# Binding the strand and helix groove of SUMO

The binder covered a groove between an edge strand and a helix of small ubiquitin-related modifier (SUMO), along with the neighbouring loops. The groove had a hydrophobic floor, basic residues on its rim and an acidic loop nearby.

Target sequence: MANKKPKEGVKTENNDHINLKVAVQFKIKRHTPLSKLMKAYCERQGLSMRQIRFRFNGQPINETDTPAQLKMEDEDTIDVFQQKTGGVY

Starting minibinder, 84 residues: SDNDLNWFLGPYKEKKDGKKSLYTFNIYDIDSKDKGPIGTVTAEVDKNGKITISELKIDDKKVSDKHKKIVEKNAKKAVKKILQ

A model of the two together, with the target as the first chain:
Amino acid sequence: MANKKPKEGVKTENNDHINLKVAVQFKIKRHTPLSKLMKAYCERQGLSMRQIRFRFNGQPINETDTPAQLKMEDEDTIDVFQQKTGGVY
Amino acid sequence: SDNDLNWFLGPYKEKKDGKKSLYTFNIYDIDSKDKGPIGTVTAEVDKNGKITISELKIDDKKVSDKHKKIVEKNAKKAVKKILQ
């Protein structure tokens, strides 16, 4: 009971290699590369970029993508998929 | 080109207190060399599902009142997603 995970972070496909899906709330300037957010997220959470995938609207986020290029709005989130192994795409 | 702070909310921690639930998020400055959070925001959900901000701890010297309201709005949105 006390170990209840976020619903959006738990509800992924039935895949033993995926522990957690989390929607991340953020605010960054429109022309800042999203890689800056992704790197900061991994660093702050103590996670390896190799263990994590980032998606927006189901699509992988490229290193040079910006909120402006992806047409993100103020309340949009990115999805973070954390893996136990490095083999999931 | 705004001078707004670049930030994100970390994973939440949930605490139940009777009929209320509390959701606390760390606030991280994306540009900071310090890896620790710059603050926390706590949302409270009552028995009827009403979401209010019960606490916002953040460095007032570095964060405007406008930015604090944006953080609160995002915390409420994060909790709404958790509850659906």

All structures were computed, and every effect on binding was judged from the modelled interface rather than measured. Each mutant was made by swapping binder residues in the template, meaning the best design up to that point.

## The first strand and its surroundings

L5M/I70L was predicted to bind better and became the template. Binder position 5 only grazed target K27 before and after, and helix position 70 had no lasting target contact, so the contacts did not explain the gain.

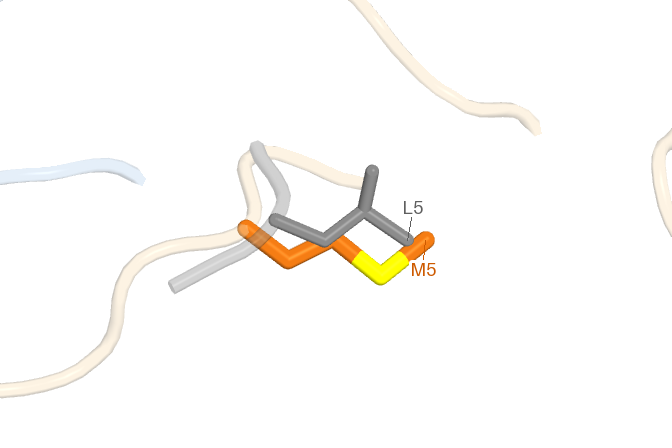
L5M is shown with the old side chain gray and the new one orange, with no target residue (blue in close-ups) near enough to draw. In every panel, a dashed line is a polar contact in that particular model; the text follows the consensus of the predictions, so the two can differ.

S32D/A78T ranked lower. Binder position 32 kept its backbone hydrogen bond to target R44, while T78 hydrogen-bonded to target Q25 where alanine had rested against it. Binder K35 also lost its packing against target E43. Either swap could have been responsible.

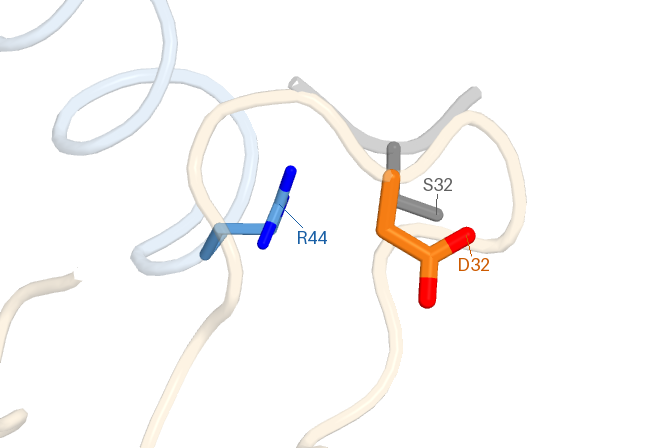
S32D is shown beside target R44.

F8Y/K73D came out far behind in the prediction. Binder F8, on the first strand, had filled the groove among target V24, F26, L37, A40, Y41 and R44. Tyrosine hydrogen-bonded to target Q45 but lost A40 and R44, suggesting that its hydroxyl shifted the ring. K73D also removed a light contact with target E75 and put a like charge near it.

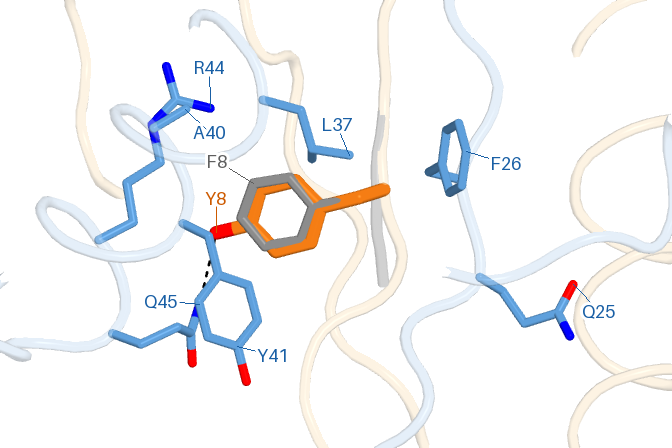
F8Y is shown among target F26, L37, A40, Y41, R44 and Q45.

N6V/W7D was predicted to bind far worse, and the binder could not be placed reliably. Binder N6 had touched target I28 and hydrogen-bonded to the K29 backbone. Binder W7 had lain against target F26 and K27, pairing backbones with K27. Valine lacks a polar side chain and aspartate is a poor strand former, so both may have loosened this edge.

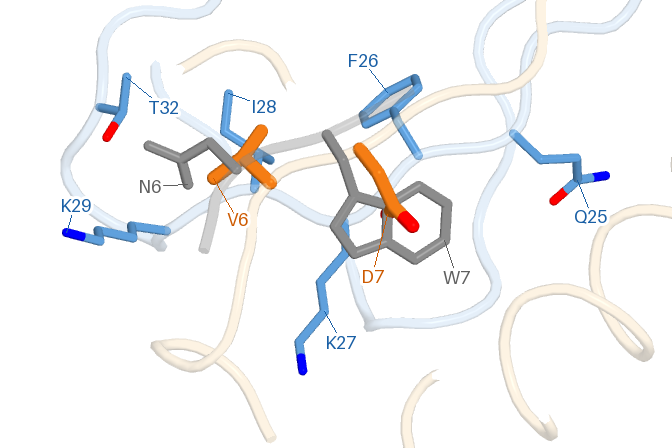
N6V/W7D is shown along target F26, K27, I28 and K29.

## The rims of the groove

D31E/I82M was predicted to be tolerated, with no gain, and was not kept. Binder E31 preserved the loop's salt bridge to target K36 and added packing against it. On the binder helix, M82 gave up faint contacts with target E8 and K11.

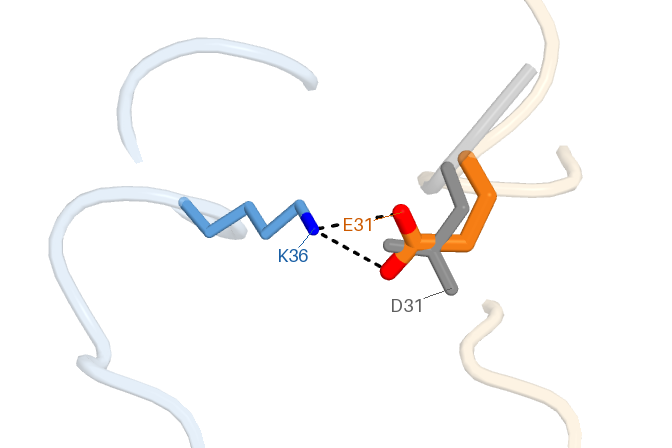
D31E is shown beside target K36.

D4Y/G10Y/Y12Q ranked far lower, leaving the binding geometry uncertain. In the template's loops, D4 had leaned on target K29, while G10 and Y12 had brushed target Q45 and K7, respectively. Replacing glycine with a bulky ring may have strained the backbone, but that swap was not tested alone.

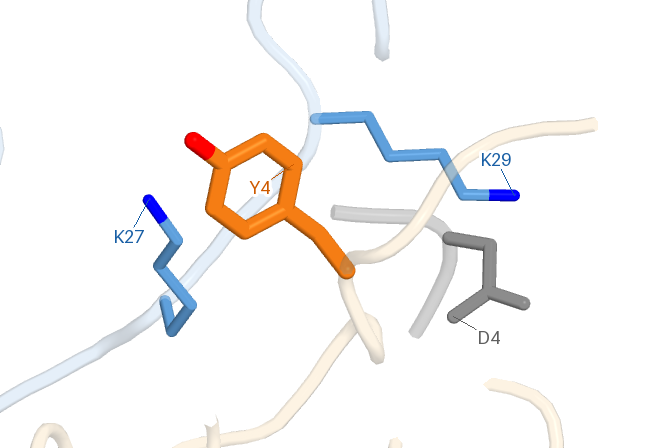
D4Y is shown with target K27 and K29.

W7Q/Y28N was predicted to destabilize the complex severely, and no dependable arrangement emerged. Two binder aromatics were lost: W7 from target F26 and K27, and Y28, on the third strand, from target R44. Small amides probably could not cover those long side chains as the rings had.

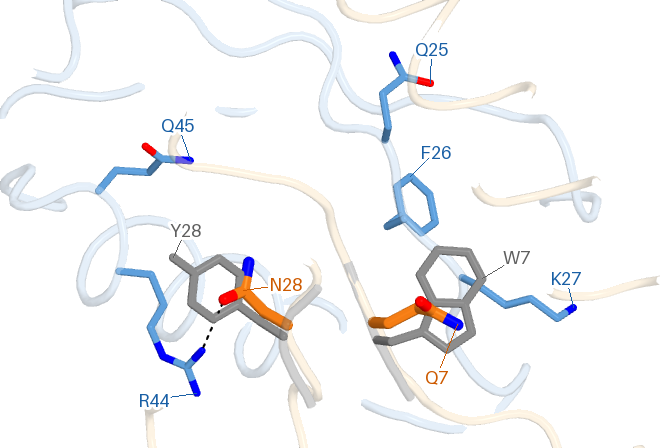
W7Q/Y28N is shown with target F26, K27 and R44.

M5Q/A78K fell far behind in the prediction and had no well-defined placement. Binder M5 had only skimmed target K27, whereas A78 had sat against target Q25. A long, charged lysine may not have fitted where the binder helix approached that residue.

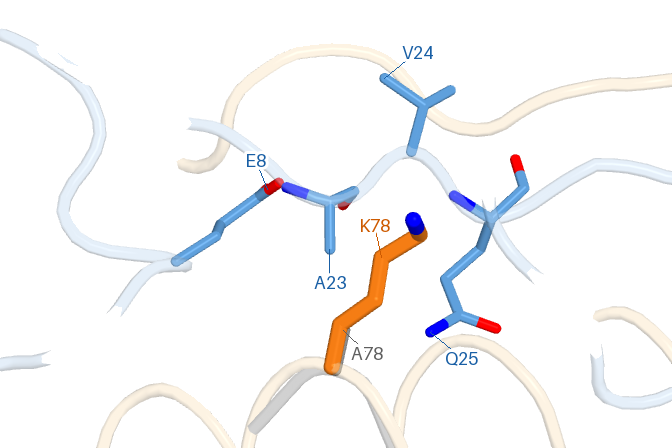
A78K is overlaid on the template's pose near target A23, V24 and Q25.

S1W/D34Q/K73F was predicted to be highly damaging. The previously free binder terminus gained contacts with target I28, R30, P67, M72 and E73, and position 34 still grazed target R44. Binder F73 lost touch with target E75, W7 lost its packing against target F26, and N74 left target Q25. Binder K77 gained contact with Q25 but lost its salt bridge to E75. The added contacts apparently did not make up for disturbing the existing ones.

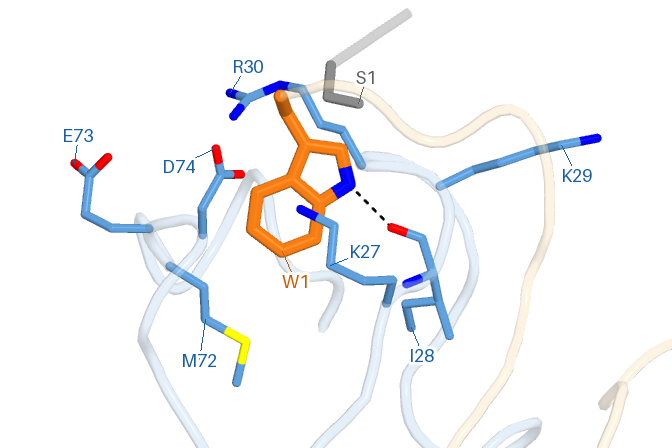
S1W is shown with target I28, R30, M72 and E73.

N3T/D31S ranked much lower. Binder T3 gained contact with target K27, but S31 made only a hydrogen bond to target K36 in place of the salt bridge, and binder I30 lost its backbone bond to target R44. Since glutamate had been tolerated, negative charge at position 31 probably mattered.

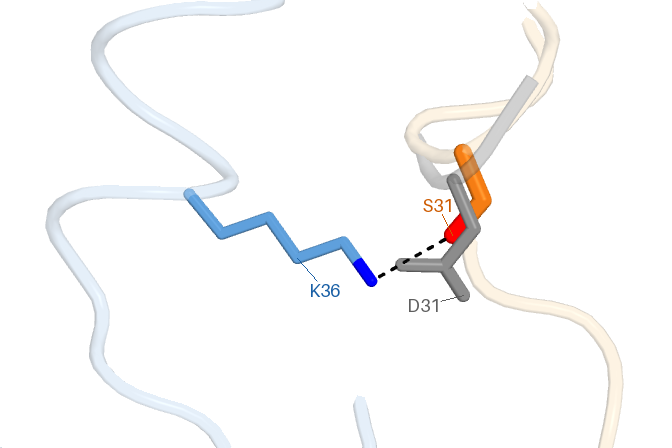
D31S is shown next to target K36.

I30N/D31L was predicted to bind much worse, without a trustworthy docking position. Binder I30 had nestled against target K36, L37 and A40, beside the salt bridge from binder D31 to K36. The swaps put a polar group in a greasy spot and removed the lysine's charged partner, plausibly a double mismatch.

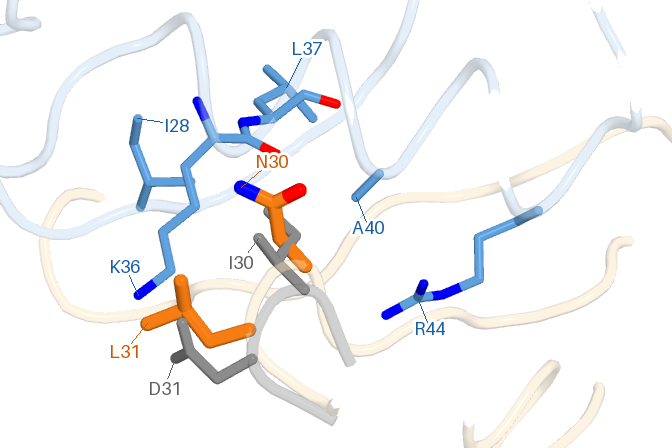
I30N/D31L is overlaid on the template's pose near target K36, L37, A40 and R44.

## The groove floor and the acidic loop

F8S/K77R came out far behind in the prediction, with the binder's position unresolved. Serine was presumably too small and polar to replace F8 between the target's strand and helix. Arginine kept the charge with which binder K77 had paired with target E75, making F8S the likelier cause.

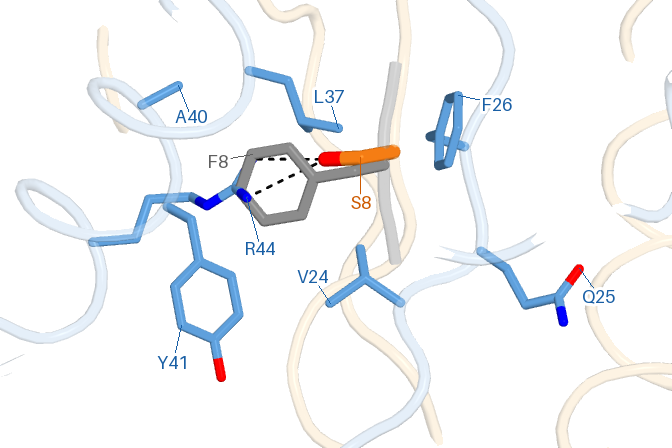
F8S is shown among target V24, F26, L37, A40 and Y41.

D4E/N74Q ranked about level with the template and was not carried forward. Binder E4 made less contact with target K29 than aspartate had. On the binder helix, Q74 stayed against target Q25 and added a hydrogen bond to the backbone of target D74, with no net benefit for the pair.

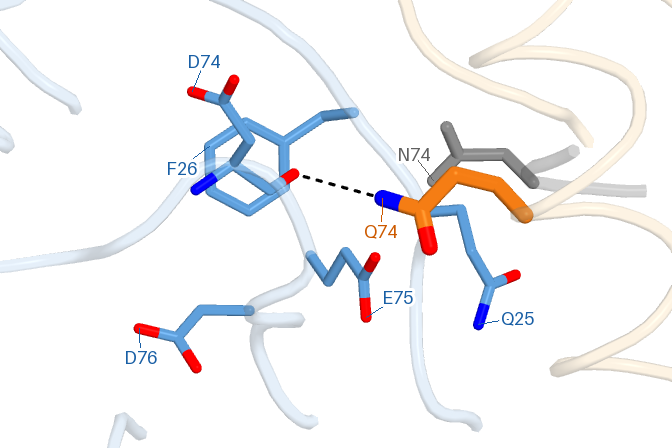
N74Q is shown with target Q25, D74 and E75.

Y12P/N74R came out ahead in the prediction and became the template. Binder R74 kept the packing against target Q25, hydrogen-bonded to it, lay against target E75 and bonded to the backbones of target F26, E75 and D76. Binder L70 also gained contact with target K27, while P12 lost a faint one with target K7. Arginine's reach and hydrogen-bond donors probably suited the acidic loop, although proline may have helped by stiffening the binder.

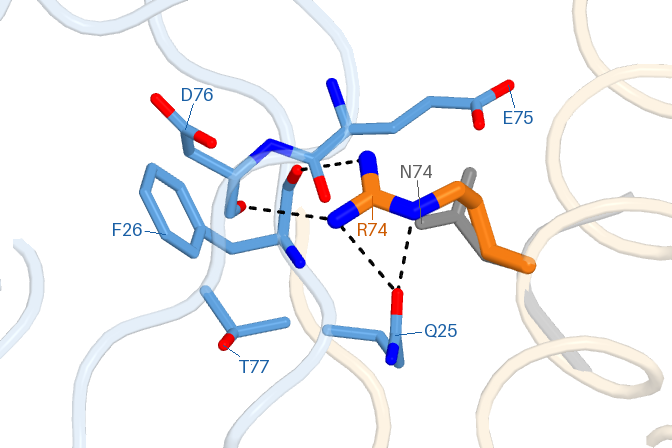
N74R is shown with target Q25, F26, E75 and D76.

D4P/F8E was predicted to destabilize the complex greatly, and its geometry could not be trusted. Glutamate would have buried a charge where binder F8 had met the hydrophobic floor, a likely penalty. Proline may also have disturbed the contact that binder D4 had made with target K29.

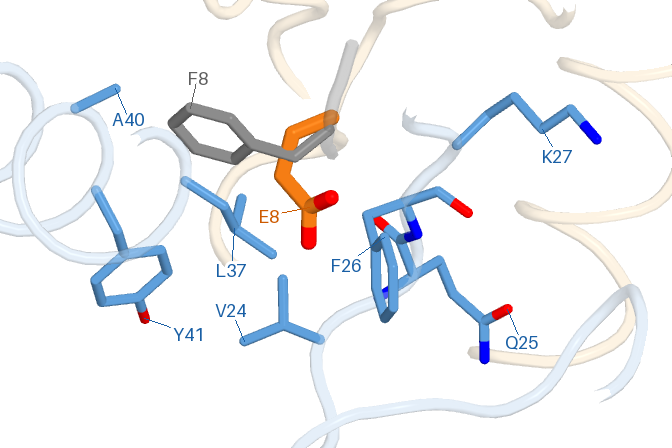
F8E is overlaid on the template's pose among target V24, F26, L37 and Y41.

## The target's helix and strand edge

D17K/K35P left the ranking essentially unchanged, so the template stayed. Binder position 17 made no lasting target contact either way. P35 gave up lysine's salt bridge to target E43 and only brushed E43 and R44, suggesting that this bridge was dispensable.

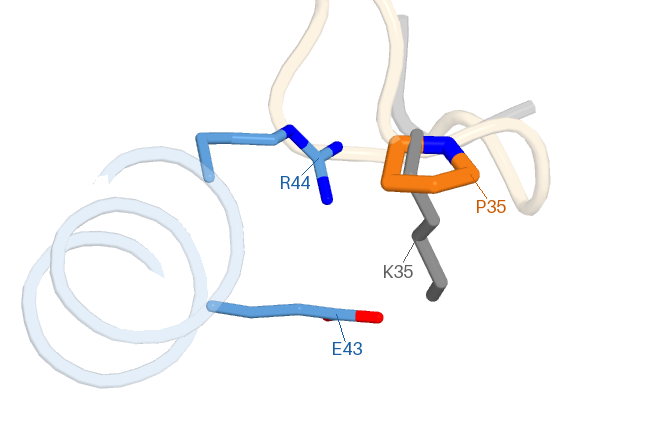
K35P is shown beside target E43 and R44.

W7I/D29A ranked far lower and yielded no reliable placement. Binder D29 had bonded to target R44 through its backbone, which alanine could in principle still do. Isoleucine suits strands but lacks the broad ring that binder W7 had laid against target F26 and K27, which may have been the greater loss.

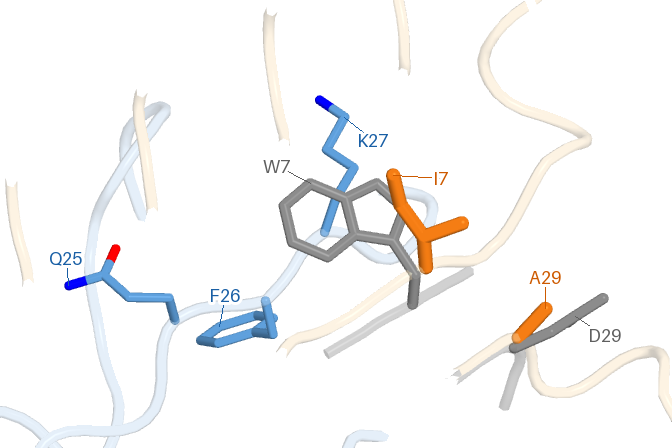
W7I/D29A is overlaid on the template's pose near target Q25, F26 and K27.

W7Y/F8Q was predicted to be very damaging, leaving the binding mode unclear. Tyrosine offered target F26 and K27 a smaller ring, and glutamine brought a polar amide to the groove floor. With both changed, the tolerance for tyrosine at binder position 7 remained unknown.

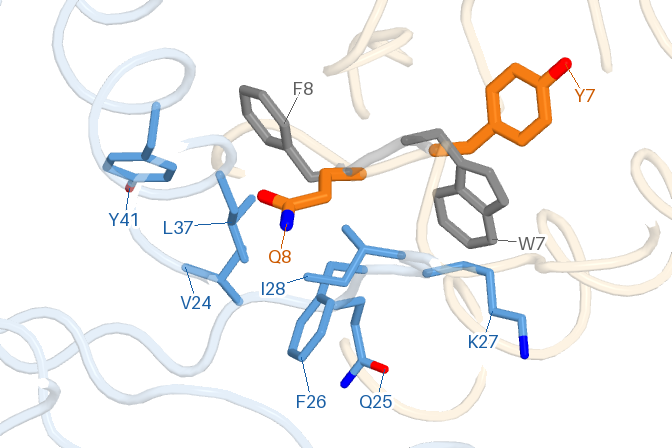
W7Y/F8Q is overlaid on the template's pose near target V24, F26, K27, L37 and Y41.

N6E/K35P/E72K was predicted to bind better and was kept. Binder E6 retained the contact with target I28 and the bond to the K29 backbone, adding packing against target K29 and T32, a hydrogen bond to T32 and a salt bridge to target K36. Binder P35 again lost the bridge to target E43, and position 72 stayed out of contact. An acid on the basic rim seemed the likeliest contributor, though N6E was not isolated.

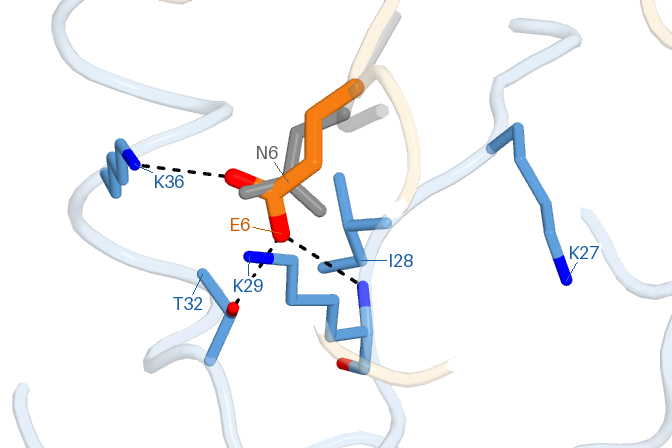
N6E is shown with target I28, K29, T32 and K36.

## The whole interface

The best design carried L5M/N6E/Y12P/K35P/I70L/E72K/N74R. It was predicted to bind far better than the starting design, and its interface was modelled with confidence.

Final sequence: SDNDMEWFLGPPKEKKDGKKSLYTFNIYDIDSKDPGPIGTVTAEVDKNGKITISELKIDDKKVSDKHKKLVKKRAKKAVKKILQ

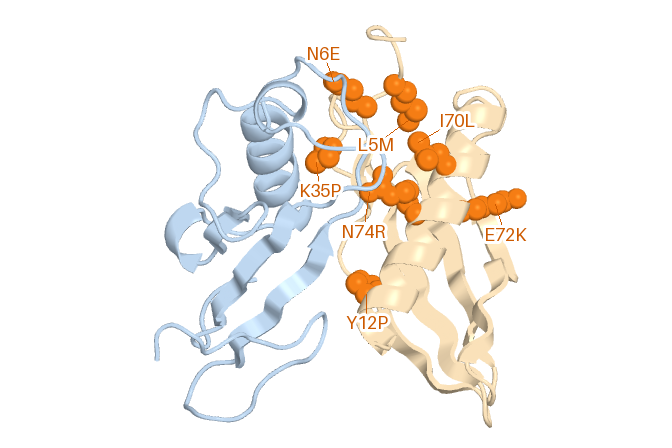
The final complex is shown with the target pale blue, the binder pale orange and side chains that differ from the start as orange spheres.

The predictions favored a binder strand that paired with target Q25 and K27 through L9 and W7, with tryptophan against target F26 and K27 and phenylalanine at position 8 in the groove. Along the target's helix, they favored keeping the binder's aromatic Y28, hydrophobic I30 and an acid at position 31. The higher-ranking designs added arginine at binder position 74 toward the acidic loop, alongside lysines at 73 and 77 and a small alanine at 78, and then glutamate at position 6 toward target K36.

The swaps to avoid, by these predictions, were polar groups at binder positions 8 and 30, non-aromatic residues at 7, loss of charge at 31 and larger side chains at 78. Because every mutant combined swaps, each of these preferences remained an inference.